# Design review of an antibody Fv against an Xre/MbcA/ParS-like antitoxin protein

The target was an antitoxin Xre/MbcA/ParS-like toxin-binding domain-containing protein from Flavobacteriaceae, and the sequence used may represent a single domain of it.

Target sequence: MQDLKKELIDLKKYGESVFEDKTNFEKWLKTKSKALGGITPESLLNSARGIQKVMDALGRIEHGILA

Starting Fv: VH: EVQLVESGGGLVKPGGSLKLSCAASGFTFSDYIMSWVRQTPEKRLELVAHISRLSFYTYYPDTVKGRFTISRDNAKNTLYLQMSSLKSEDTAMYYCTRIEVSQRVLAYWGQGTTLTVSS VL: DIVMTQSHKFMSTSVGDRVSITCKASQDVSSYLAWYQQRPGQSPKLLIYSASSRHTGVPDRFTGSGSGTDFTFTISSVQAEDLAVYYCQQGYDISFTFGGGTKLEIK

Folding the sequences together gives this model.
């Protein structure tokens, strides 16, 4: 079993900082994303690779890059 | 007046390590995504790293990923680049830069600090 | 990675001439294209952002045009101080890749 606790804590902190609103970040996590291939960001949070894809999406949002 | 001042460059043997610093002033440092850009002896410009405002996200191109670590200390208004496993192709002038998110450009550059990796 | 290509590494011109430098992206970068000037011994300086907008304080002889994959930077009347290397940079994705540079030489 892969221990993802550290990565998920960092992702939550980063996402809350990017959205500046915990509620808006949580809503984004539950909304299907075209940039992620039509799936929700939260559906990727069960693997290190999926977490990294969500982190990359957050990085693009912070840089003003969004579809 | 935005100022970015790099330091810490020098001569290092292949396989060595070096840490660069960039002192920032004239703006609220924690409000900006910061980056390092290098210029090779052939005058090519290459992005080396980005770091998010609060350090939660970093980006590296494959050429340096795993060898370089960007970091920042917002209390000291300082950006860092820790480099390890250095190769001759890492020889370059290293610039501290500030990302202008609305235009997706690098409007402010330091004067640069030189790294030479040579036997 | 998005590859930015400047097909001419060197261009030679005279004061007063019009010169154009091209940049081609390996994929559509919309209008997220910037141009930088680097004079000898200096750091790069932003001239153009968003393909065609001049950065603050940039003389109007410097213009940019294009979108998608094909971009042009033009100096309408070259001055002696325009001796520099000119770089394009895509801001379409987070990799912020640069063209190889075009050195403008003044006769």
């Amino acid at each position: 079993m892969q221990d993802l606790k550290k990565e998920l804590i960092d992702l939550k902190k980063y996402g809350e900082s990017v959205f500046e609103d915990k509620t808006n970040f949580e809503k984004w996590l539950k909304t299907k994303s075209k940039a992620l291939g039509g799936i929700t960001p939260e559906s990727l949070l069960n693997s290190a690779r999926g977490i990294q894809k969500v982190m990359d999406a957050l990085g693009r949002i912070e840089h003003g890059i969004l579809a | 007046e935005v100022q970015l001042v790099e330091s810490g460059g020098g001569l290092v043997k292949p396989g060595g390590s070096l840490k660069l610093s960039c002192a920032a002033s004239g703006f609220t440092f924690s409000d900006y995504i910061m980056s390092w850009v290098r210029q090779t002896p052939e005058k090519r410009l290459e992005l080396v790293a980005h770091i998010s405002r609060l350090s939660f996200y970093t980006y590296y191109p494959d050429t340096v990923k795993g060898r370089f670590t960007i970091s920042r200390d917002n209390a000291k208004n300082t950006l860092y680049l820790q480099m390890s496993s250095l190769k001759s192709e890492d020889t370059a002038m290293y610039y501290c830069t500030r990302i202008e998110v609305s235009q997706r450009v690098l409007a402010y550059w330091g004067q640069g600090t030189t790294l030479t990796v040579s036997s | 990675d998005i590859v930015m290509t400047q097909s001419h590494k060197f261009m030679s011109t005279s004061v007063g001439d019009r010169v154009s430098i091209t940049c081609k992206a390996s994929q559509d970068v919309s209008s997220y294209l910037a141009w930088y000037q680097q004079r000898p011994g200096q750091s790069p300086k932003l001239l153009i952002y968003s393909a065609s907008s001049r950065h603050t304080g940039v003389p109007d002889r410097f213009t940019g045009s294009g979108s998608g994959t094909d971009f042009t930077f033009t100096i309408s009347s070259v001055q002696a101080e325009d001796l520099a290397v000119y770089y394009c940079q895509q801001g379409y994705d987070i990799s912020f890749t640069f063209g190889g540079g075009t050195k403008l030489e003044i006769k």

The site comprised target residues D10, K13, Y14, S17, M55, D56, G59, R60, E62 and H63 in helices, together with G64 and I65 in a loop. In the starting design, CDR-H2 faced the helices: VH S52, F56 and Y57 gathered around target Y14, and VH R53 formed a salt bridge with target E62. VH I33, I99 and V101 and VL I94 surrounded target H63, while VH R104 reached the loop.

All structures and outcomes described here were computed from models of the binding interface, and none was measured. Numbering runs sequentially along each chain, with antibody residues marked VH or VL. Each variant was built on and compared with the parent sequence, meaning the best design at that point.

## VH Y57W

With VH Y57W, predicted binding was essentially unchanged, and the parent sequence was kept. The tyrosine in CDR-H2 had rested against target Y14, M55, D56 and G59 and hydrogen-bonded to D56. Tryptophan preserved all of this and also reached target H63. Its ring NH can donate a hydrogen bond much as the tyrosine hydroxyl does, which may explain why it was tolerated, though the larger ring brought no evident gain.

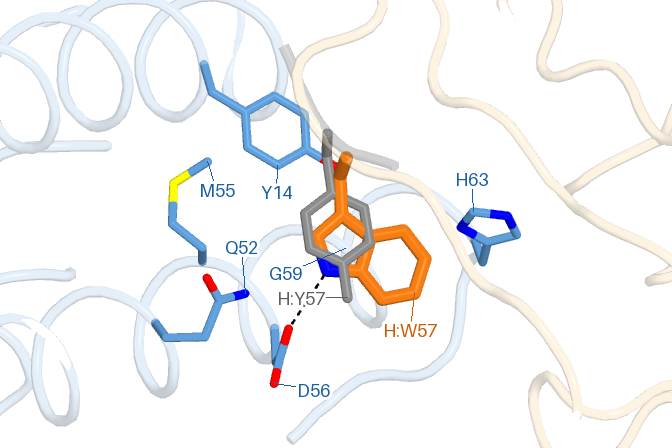
VH Y57W is shown with the old side chain in gray, the new one in orange and target residues, including Y14, D56 and H63, in blue. These views use one predicted model apiece and draw its polar contacts as dashes; the discussion ignores those that don't recur across predictions.

## VH L54K/V101E and VL I94V

Combining VH L54K/V101E with VL I94V was predicted to destabilize the complex severely, and the mutations were dropped. VH L54 had only grazed target S17, whereas VH V101 and VL I94 both lay against target H63. The variant could not be placed reliably on the target, so its contacts were unknown. A new charge and a shorter side chain beside that histidine may have disturbed its packing, but no single mutation could be blamed.

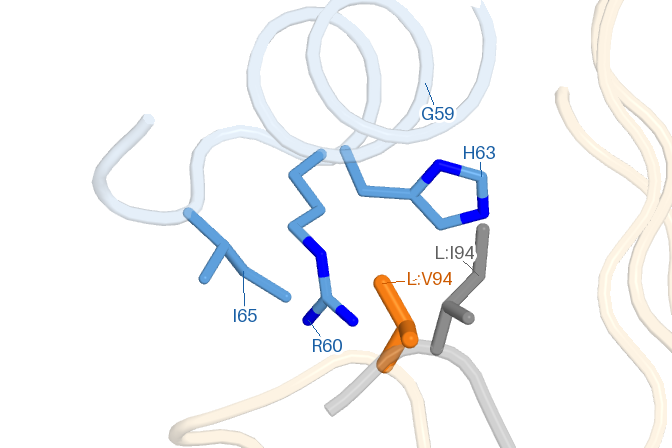
VL I94V is shown with target G59, R60, H63 and I65.

## VH F56D/Y57L/R104S

The VH F56D/Y57L/R104S variant was far less likely to bind, by the model, and was set aside. In the parent sequence, the aromatic rings at VH 56 and 57 covered target Y14, while VH Y57 hydrogen-bonded to target D56 and VH R104 to the backbone of target G64. No dependable structure emerged for the variant. Removing the rings and these donors together probably stripped support from both ends of the site.

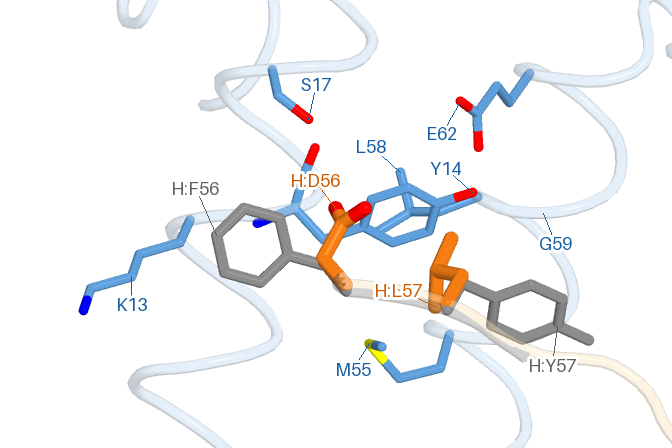
VH Y57L and F56D are laid onto the earlier design's pose, near target K13, Y14, M55 and G59.

## VH F56Y

VH F56Y left the modelled interface about as good as before and was not adopted. Phenylalanine had leaned on target K13 and Y14, and tyrosine kept those contacts while extending to target D10. The shared aromatic ring appeared to do the useful work, with room for a hydroxyl but no clear reward for it.

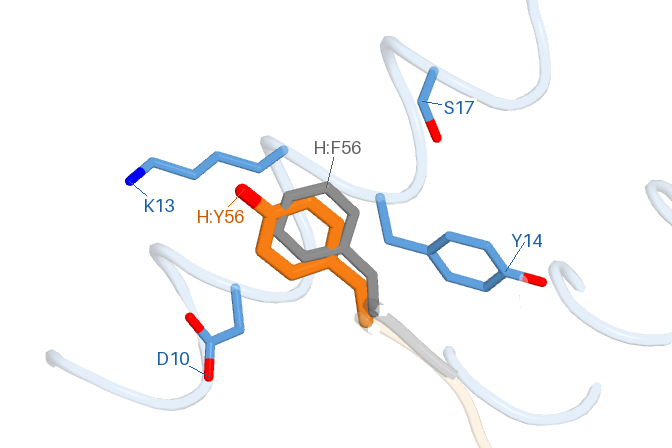
VH F56Y appears beside target D10, K13, Y14 and S17.

## VH Y57H and VL Y92F/I94G

Predicted binding was greatly reduced by VH Y57H with VL Y92F/I94G, so the parent sequence stood. Beforehand, VH Y57 had bonded to target D56, VL Y92 had brushed target I65, and VL I94 had contacted target H63. The new binding arrangement was too uncertain to interpret. Glycine removes a packing side chain and could have loosened CDR-L3, although this variant could not separate that effect from the others.

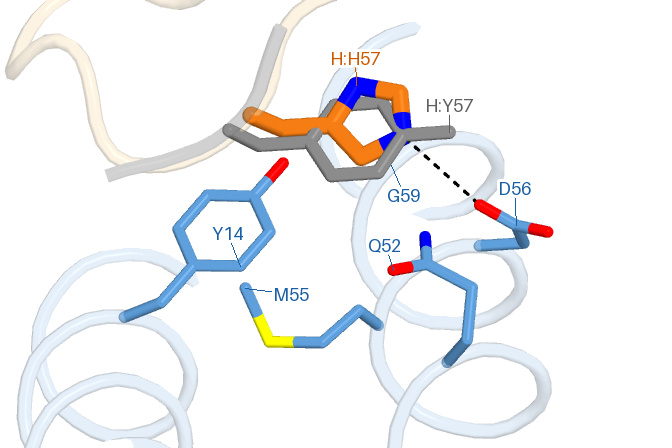
VH Y57H is drawn among target Y14, Q52, M55, D56 and G59.

## VH H50F

The modelled interface deteriorated with VH H50F, and histidine was retained. This CDR-H2 residue had made only marginal contact with target H63, yet replacing it left the model without a well-defined complex. The contacts did not explain the loss. Phenylalanine is larger and cannot make the side-chain hydrogen bonds of histidine, so it may have fitted poorly within the antibody's own binding surface.

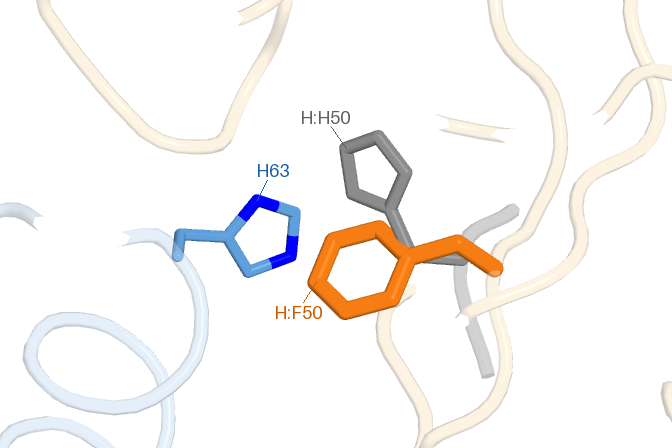
VH H50F is shown next to target H63.

## VL F96Y

VL F96Y was predicted to stabilize the complex greatly, and this variant became the parent sequence. The phenylalanine in CDR-L3 had no consistent contact with the target. Tyrosine both packed against target H63 and hydrogen-bonded to it. Because the side chains differ only by a hydroxyl, the likely explanation was that this group bridged the gap and gave a polar partner to a histidine surrounded largely by aliphatic residues.

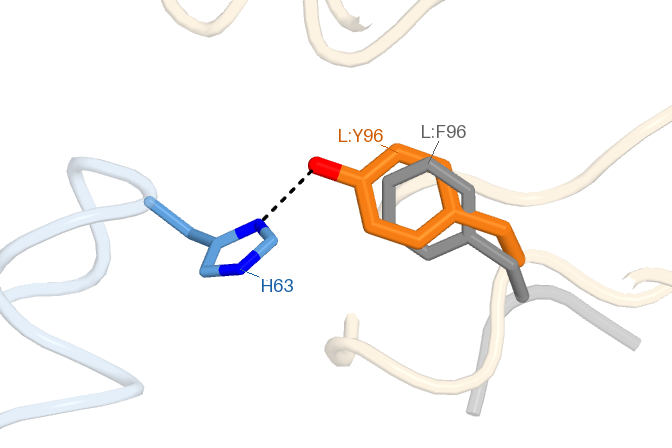
VL F96Y is shown next to target H63.

## VH Y57F

With VH Y57F, predicted binding was sharply reduced, and the mutation was rejected. Phenylalanine still touched target Y14, D56 and G59 and now reached H63, but it lost the hydrogen bond to D56 and the contact with M55. Elsewhere, VL Y96 lost both its bond and its packing with target H63.

VH R53 gained a hydrogen bond to the backbone of target S17 and a salt bridge with target E20, which did not compensate. These scattered changes suggested that the Fv had shifted, and that a donor at VH 57 helped hold it in register.

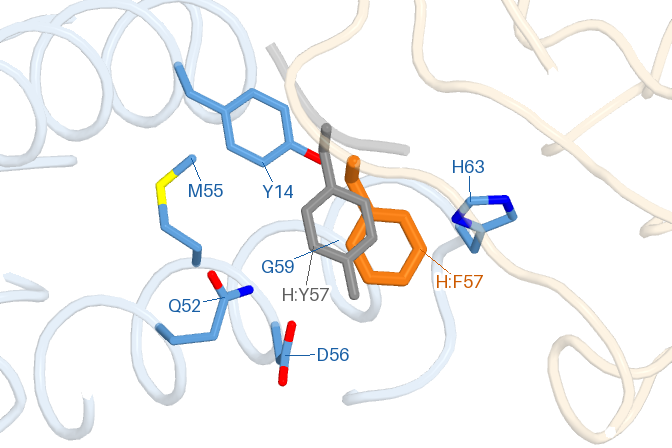
VH Y57F appears with target residues including Y14, M55, D56 and H63.

## VH R104Y and VL D93P/Y96L

By the model, VH R104Y with VL D93P/Y96L made the Fv much less likely to bind, and none of these mutations was kept. VH R104 had bonded to the backbone of target G64 and VL Y96 to target H63, while VL D93 had only skimmed target I65. The variant gave no trustworthy pose. Replacing both hydrogen-bonding residues was a plausible cause, and proline may also have altered the shape of CDR-L3.

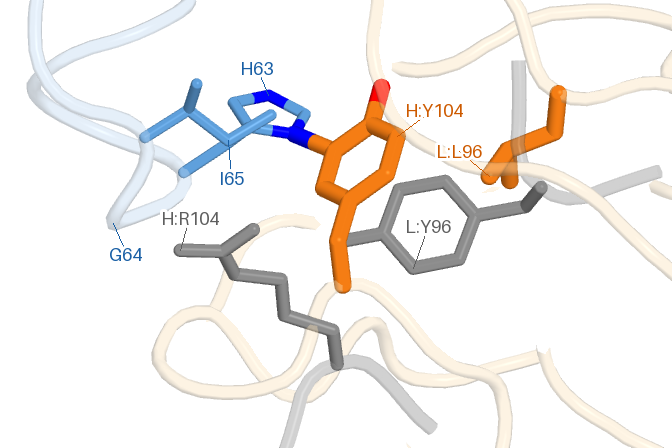
VH R104Y and VL Y96L are drawn with target H63, G64 and I65.

## VH V101T

The modelled interface improved with VH V101T, which was carried forward alongside VL F96Y. This CDR-H3 position lay against target H63 both before and after, so the contacts alone did not account for the gain. Threonine has nearly the same branched shape as valine, with a hydroxyl in place of a methyl group. It may have preserved the fit while better suiting polar surroundings, although no new hydrogen bond to the target appeared.

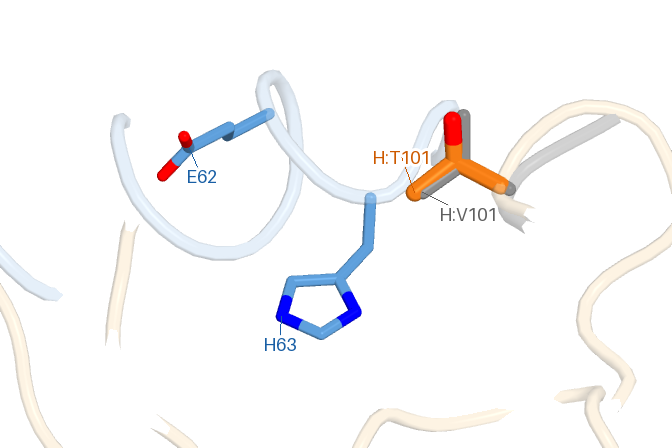
VH V101T is shown beside target E62 and H63.

## VH I99R/V105S and VL H55Q

VH I99R/V105S together with VL H55Q was predicted to destabilize the complex strongly, and the variant was discarded. VH I99 by then touched target H63 only lightly, and neither VH V105 nor VL H55 engaged the target consistently. With no reliable model of the new complex, the contacts offered little explanation. A long, charged arginine near the base of CDR-H3 might have crowded the site, or the other mutations might have weakened the loop's support.

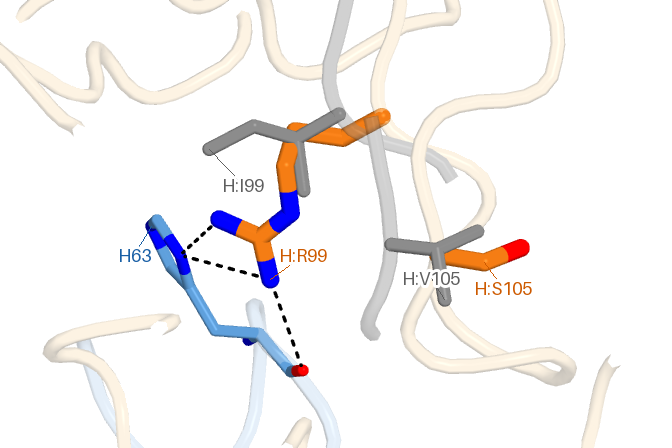
VH I99R and V105S appear with target H63.

## VL Y96L

Predicted binding was greatly reduced with VL Y96L, so tyrosine stayed. Leucine made no persistent target contact, giving up the hydrogen bond and packing with target H63. That histidine acquired other interactions: a hydrogen bond with VH H50, closer packing with VH I99 and a bond from VH R104 to its backbone. These did not make up the difference. Both phenylalanine and leucine had now fared much worse than tyrosine here, supporting the inference that its reach and hydroxyl mattered.

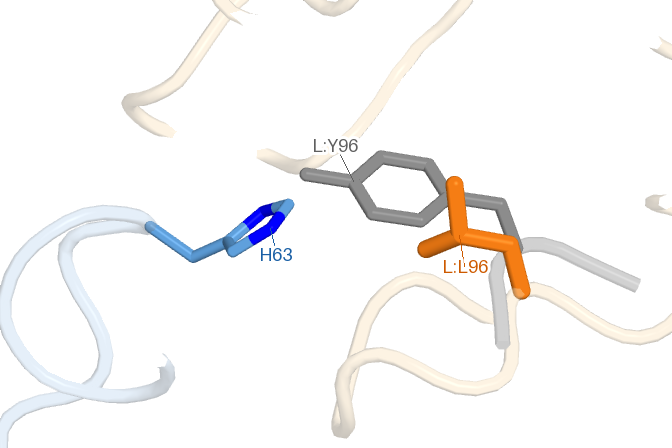
VL Y96L is shown next to target H63.

## VH S52T/F56P/T101R

The modelled interface deteriorated badly with VH S52T/F56P/T101R, and the parent sequence was retained. VH S52 and F56 had contacted target Y14, with F56 also meeting target K13, and VH T101 had sat against target H63. The model did not settle on a placement for the variant. Proline removed an aromatic surface and may have distorted CDR-H2, while arginine may have been too large for VH 101, but their contributions remained unresolved.

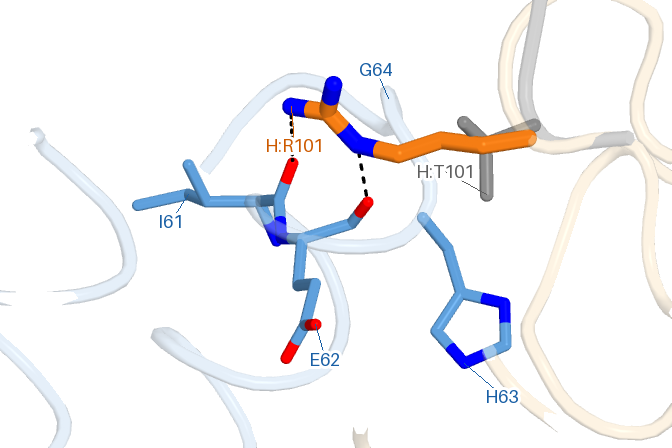
VH T101R is drawn with target I61, E62, H63 and G64.

## VH Y57H/Q103P and VL Y92E

VH Y57H/Q103P with VL Y92E improved predicted binding, and all three mutations entered the parent sequence. The smaller histidine at VH 57 no longer packed against target M55 or D56, but kept its contacts with Y14 and G59 and the hydrogen bond to D56. VH 103 still had no regular target contact, and VL 92 remained at the fringe of target I65. Meanwhile, VH R104 gained packing with target H63 and a hydrogen bond to its backbone.

Proline may have stiffened CDR-H3 in a shape that positioned the neighbouring arginine well, although no mutation could be credited individually. VH Y57H had also been part of an earlier, much poorer combination, which suggested that the accompanying mutations or the changed parent sequence made the difference.

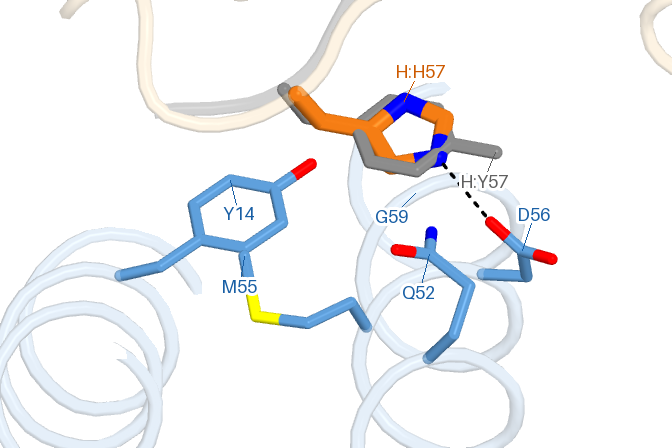
VH Y57H is shown with target Y14, Q52, M55, D56 and G59.

## VH F56V

The VH F56V variant was far less likely to bind, by the model, and went no further. Phenylalanine in this parent sequence spanned target D10, K13 and Y14, whereas valine retained D10 and Y14 but lost K13. A broad ring can lie against both a tyrosine and the hydrocarbon stretch of a lysine. Valine was probably too short to do so, consistent with the earlier tolerance of tyrosine here.

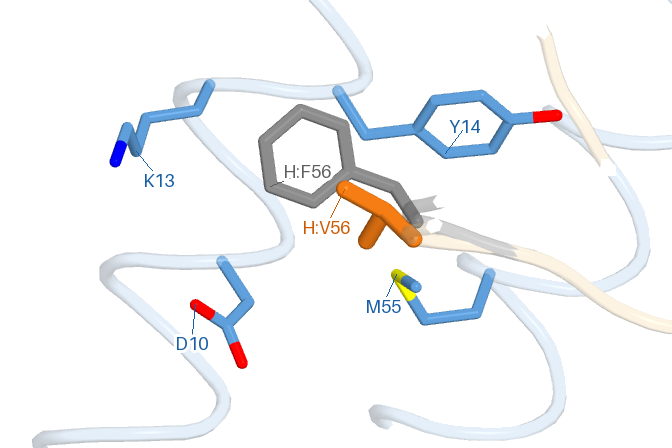
VH F56V appears beside target D10, K13, Y14 and M55.

## VH R104K

VH R104K was predicted to destabilize the complex, and arginine was kept. Arginine had hydrogen-bonded to the backbones of target H63 and G64 and lain against H63 and I65. Lysine bonded to and touched only target G64. Since the positive charge was conserved, the loss probably reflected arginine's flat guanidinium group, which can engage neighbouring backbone carbonyls while also supplying a packing surface.

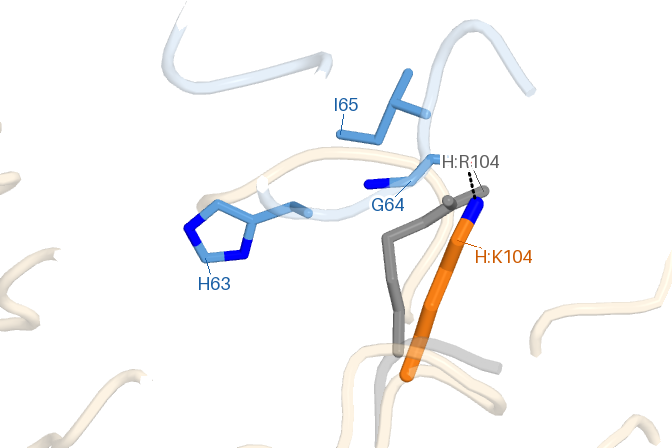
VH R104K is drawn with target H63, G64 and I65.

## VH I33Y

With VH I33Y, the modelled interface deteriorated severely, so the mutation was dropped. The isoleucine in CDR-H1 had fitted against target E62 and H63, and no credible bound arrangement was obtained with tyrosine. The larger ring probably overfilled a close-fitting part of the interface, though a clash could not be confirmed.

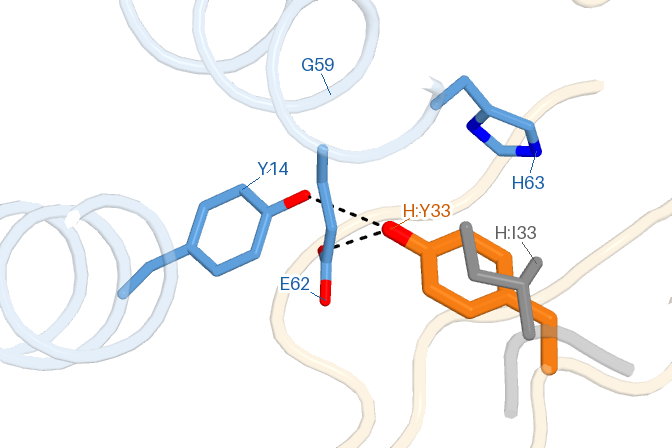
VH I33Y is shown among target Y14, G59, E62 and H63.

## VH R104Y

VH R104Y on its own greatly reduced predicted binding and was not retained. Arginine had engaged target H63, G64 and I65, whereas the variant's position on the target was uncertain. A rigid, neutral tyrosine probably could not reproduce those backbone hydrogen bonds. The penalty exceeded that for lysine, which had at least preserved a flexible, positively charged donor.

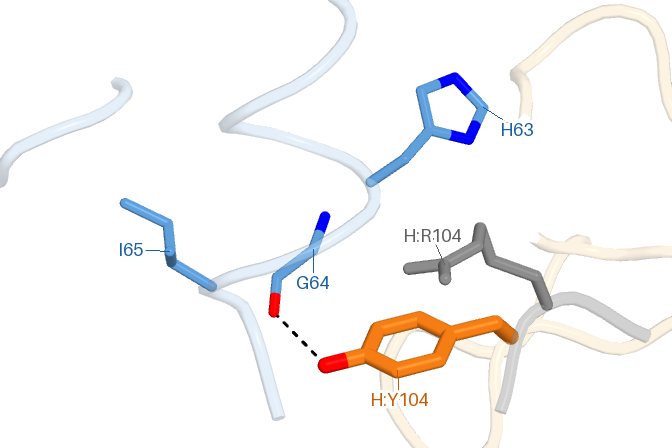
VH R104Y appears with target H63, G64 and I65.

## VH Y57H/V101T/Q103P and VL Y92E/F96Y

The best design overall carried VH Y57H/V101T/Q103P and VL Y92E/F96Y. Its predicted binding was greatly improved over the starting Fv, and its interface was modelled with confidence.

Final Fv: VH: EVQLVESGGGLVKPGGSLKLSCAASGFTFSDYIMSWVRQTPEKRLELVAHISRLSFHTYYPDTVKGRFTISRDNAKNTLYLQMSSLKSEDTAMYYCTRIETSPRVLAYWGQGTTLTVSS VL: DIVMTQSHKFMSTSVGDRVSITCKASQDVSSYLAWYQQRPGQSPKLLIYSASSRHTGVPDRFTGSGSGTDFTFTISSVQAEDLAVYYCQQGEDISYTFGGGTKLEIK

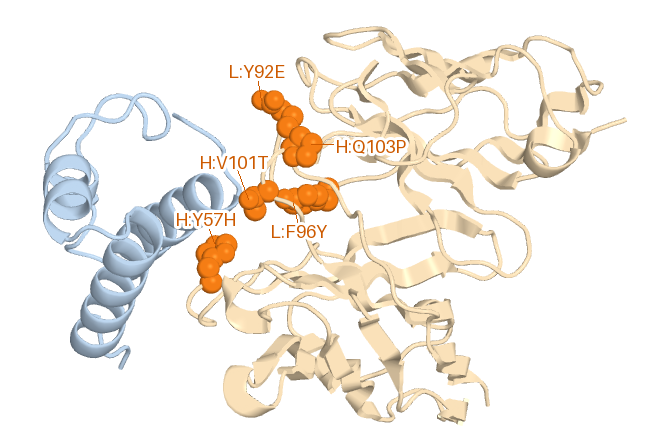
The whole final complex is shown with the target in pale blue, the Fv in pale orange and the side chains that differ from the start as orange spheres.

## What the predictions favored at this site

The predictions favored enclosing target H63 with close packing and a well-placed polar partner. Tyrosine at VL 96 supplied that partner and gave the clearest gain from a single mutation. VH I33, H50 and T101 and VL I94 completed the enclosure, with threonine preferred to valine at VH 101.

Along the helices, the model favored an aromatic ring at VH 56 against target K13 and Y14, and a ring at VH 57 able to hydrogen-bond to target D56. Tyrosine and tryptophan both served at VH 57, as did histidine in the final combination. At the target loop, arginine at VH 104 was preferred to lysine or tyrosine. VH S52 against target Y14 and the salt bridge from VH R53 to target E62 were present in both the starting and final designs, though neither position was tested alone.

The changes to avoid, by these predictions, were larger aromatics at VH 33 or 50, a short side chain at VH 56, replacement of VH R104, and loss of the hydrogen-bonding group at VH 57 or VL 96. Charged residues at VH 99 or 101 also warranted caution, although they were tried only in combination with other mutations.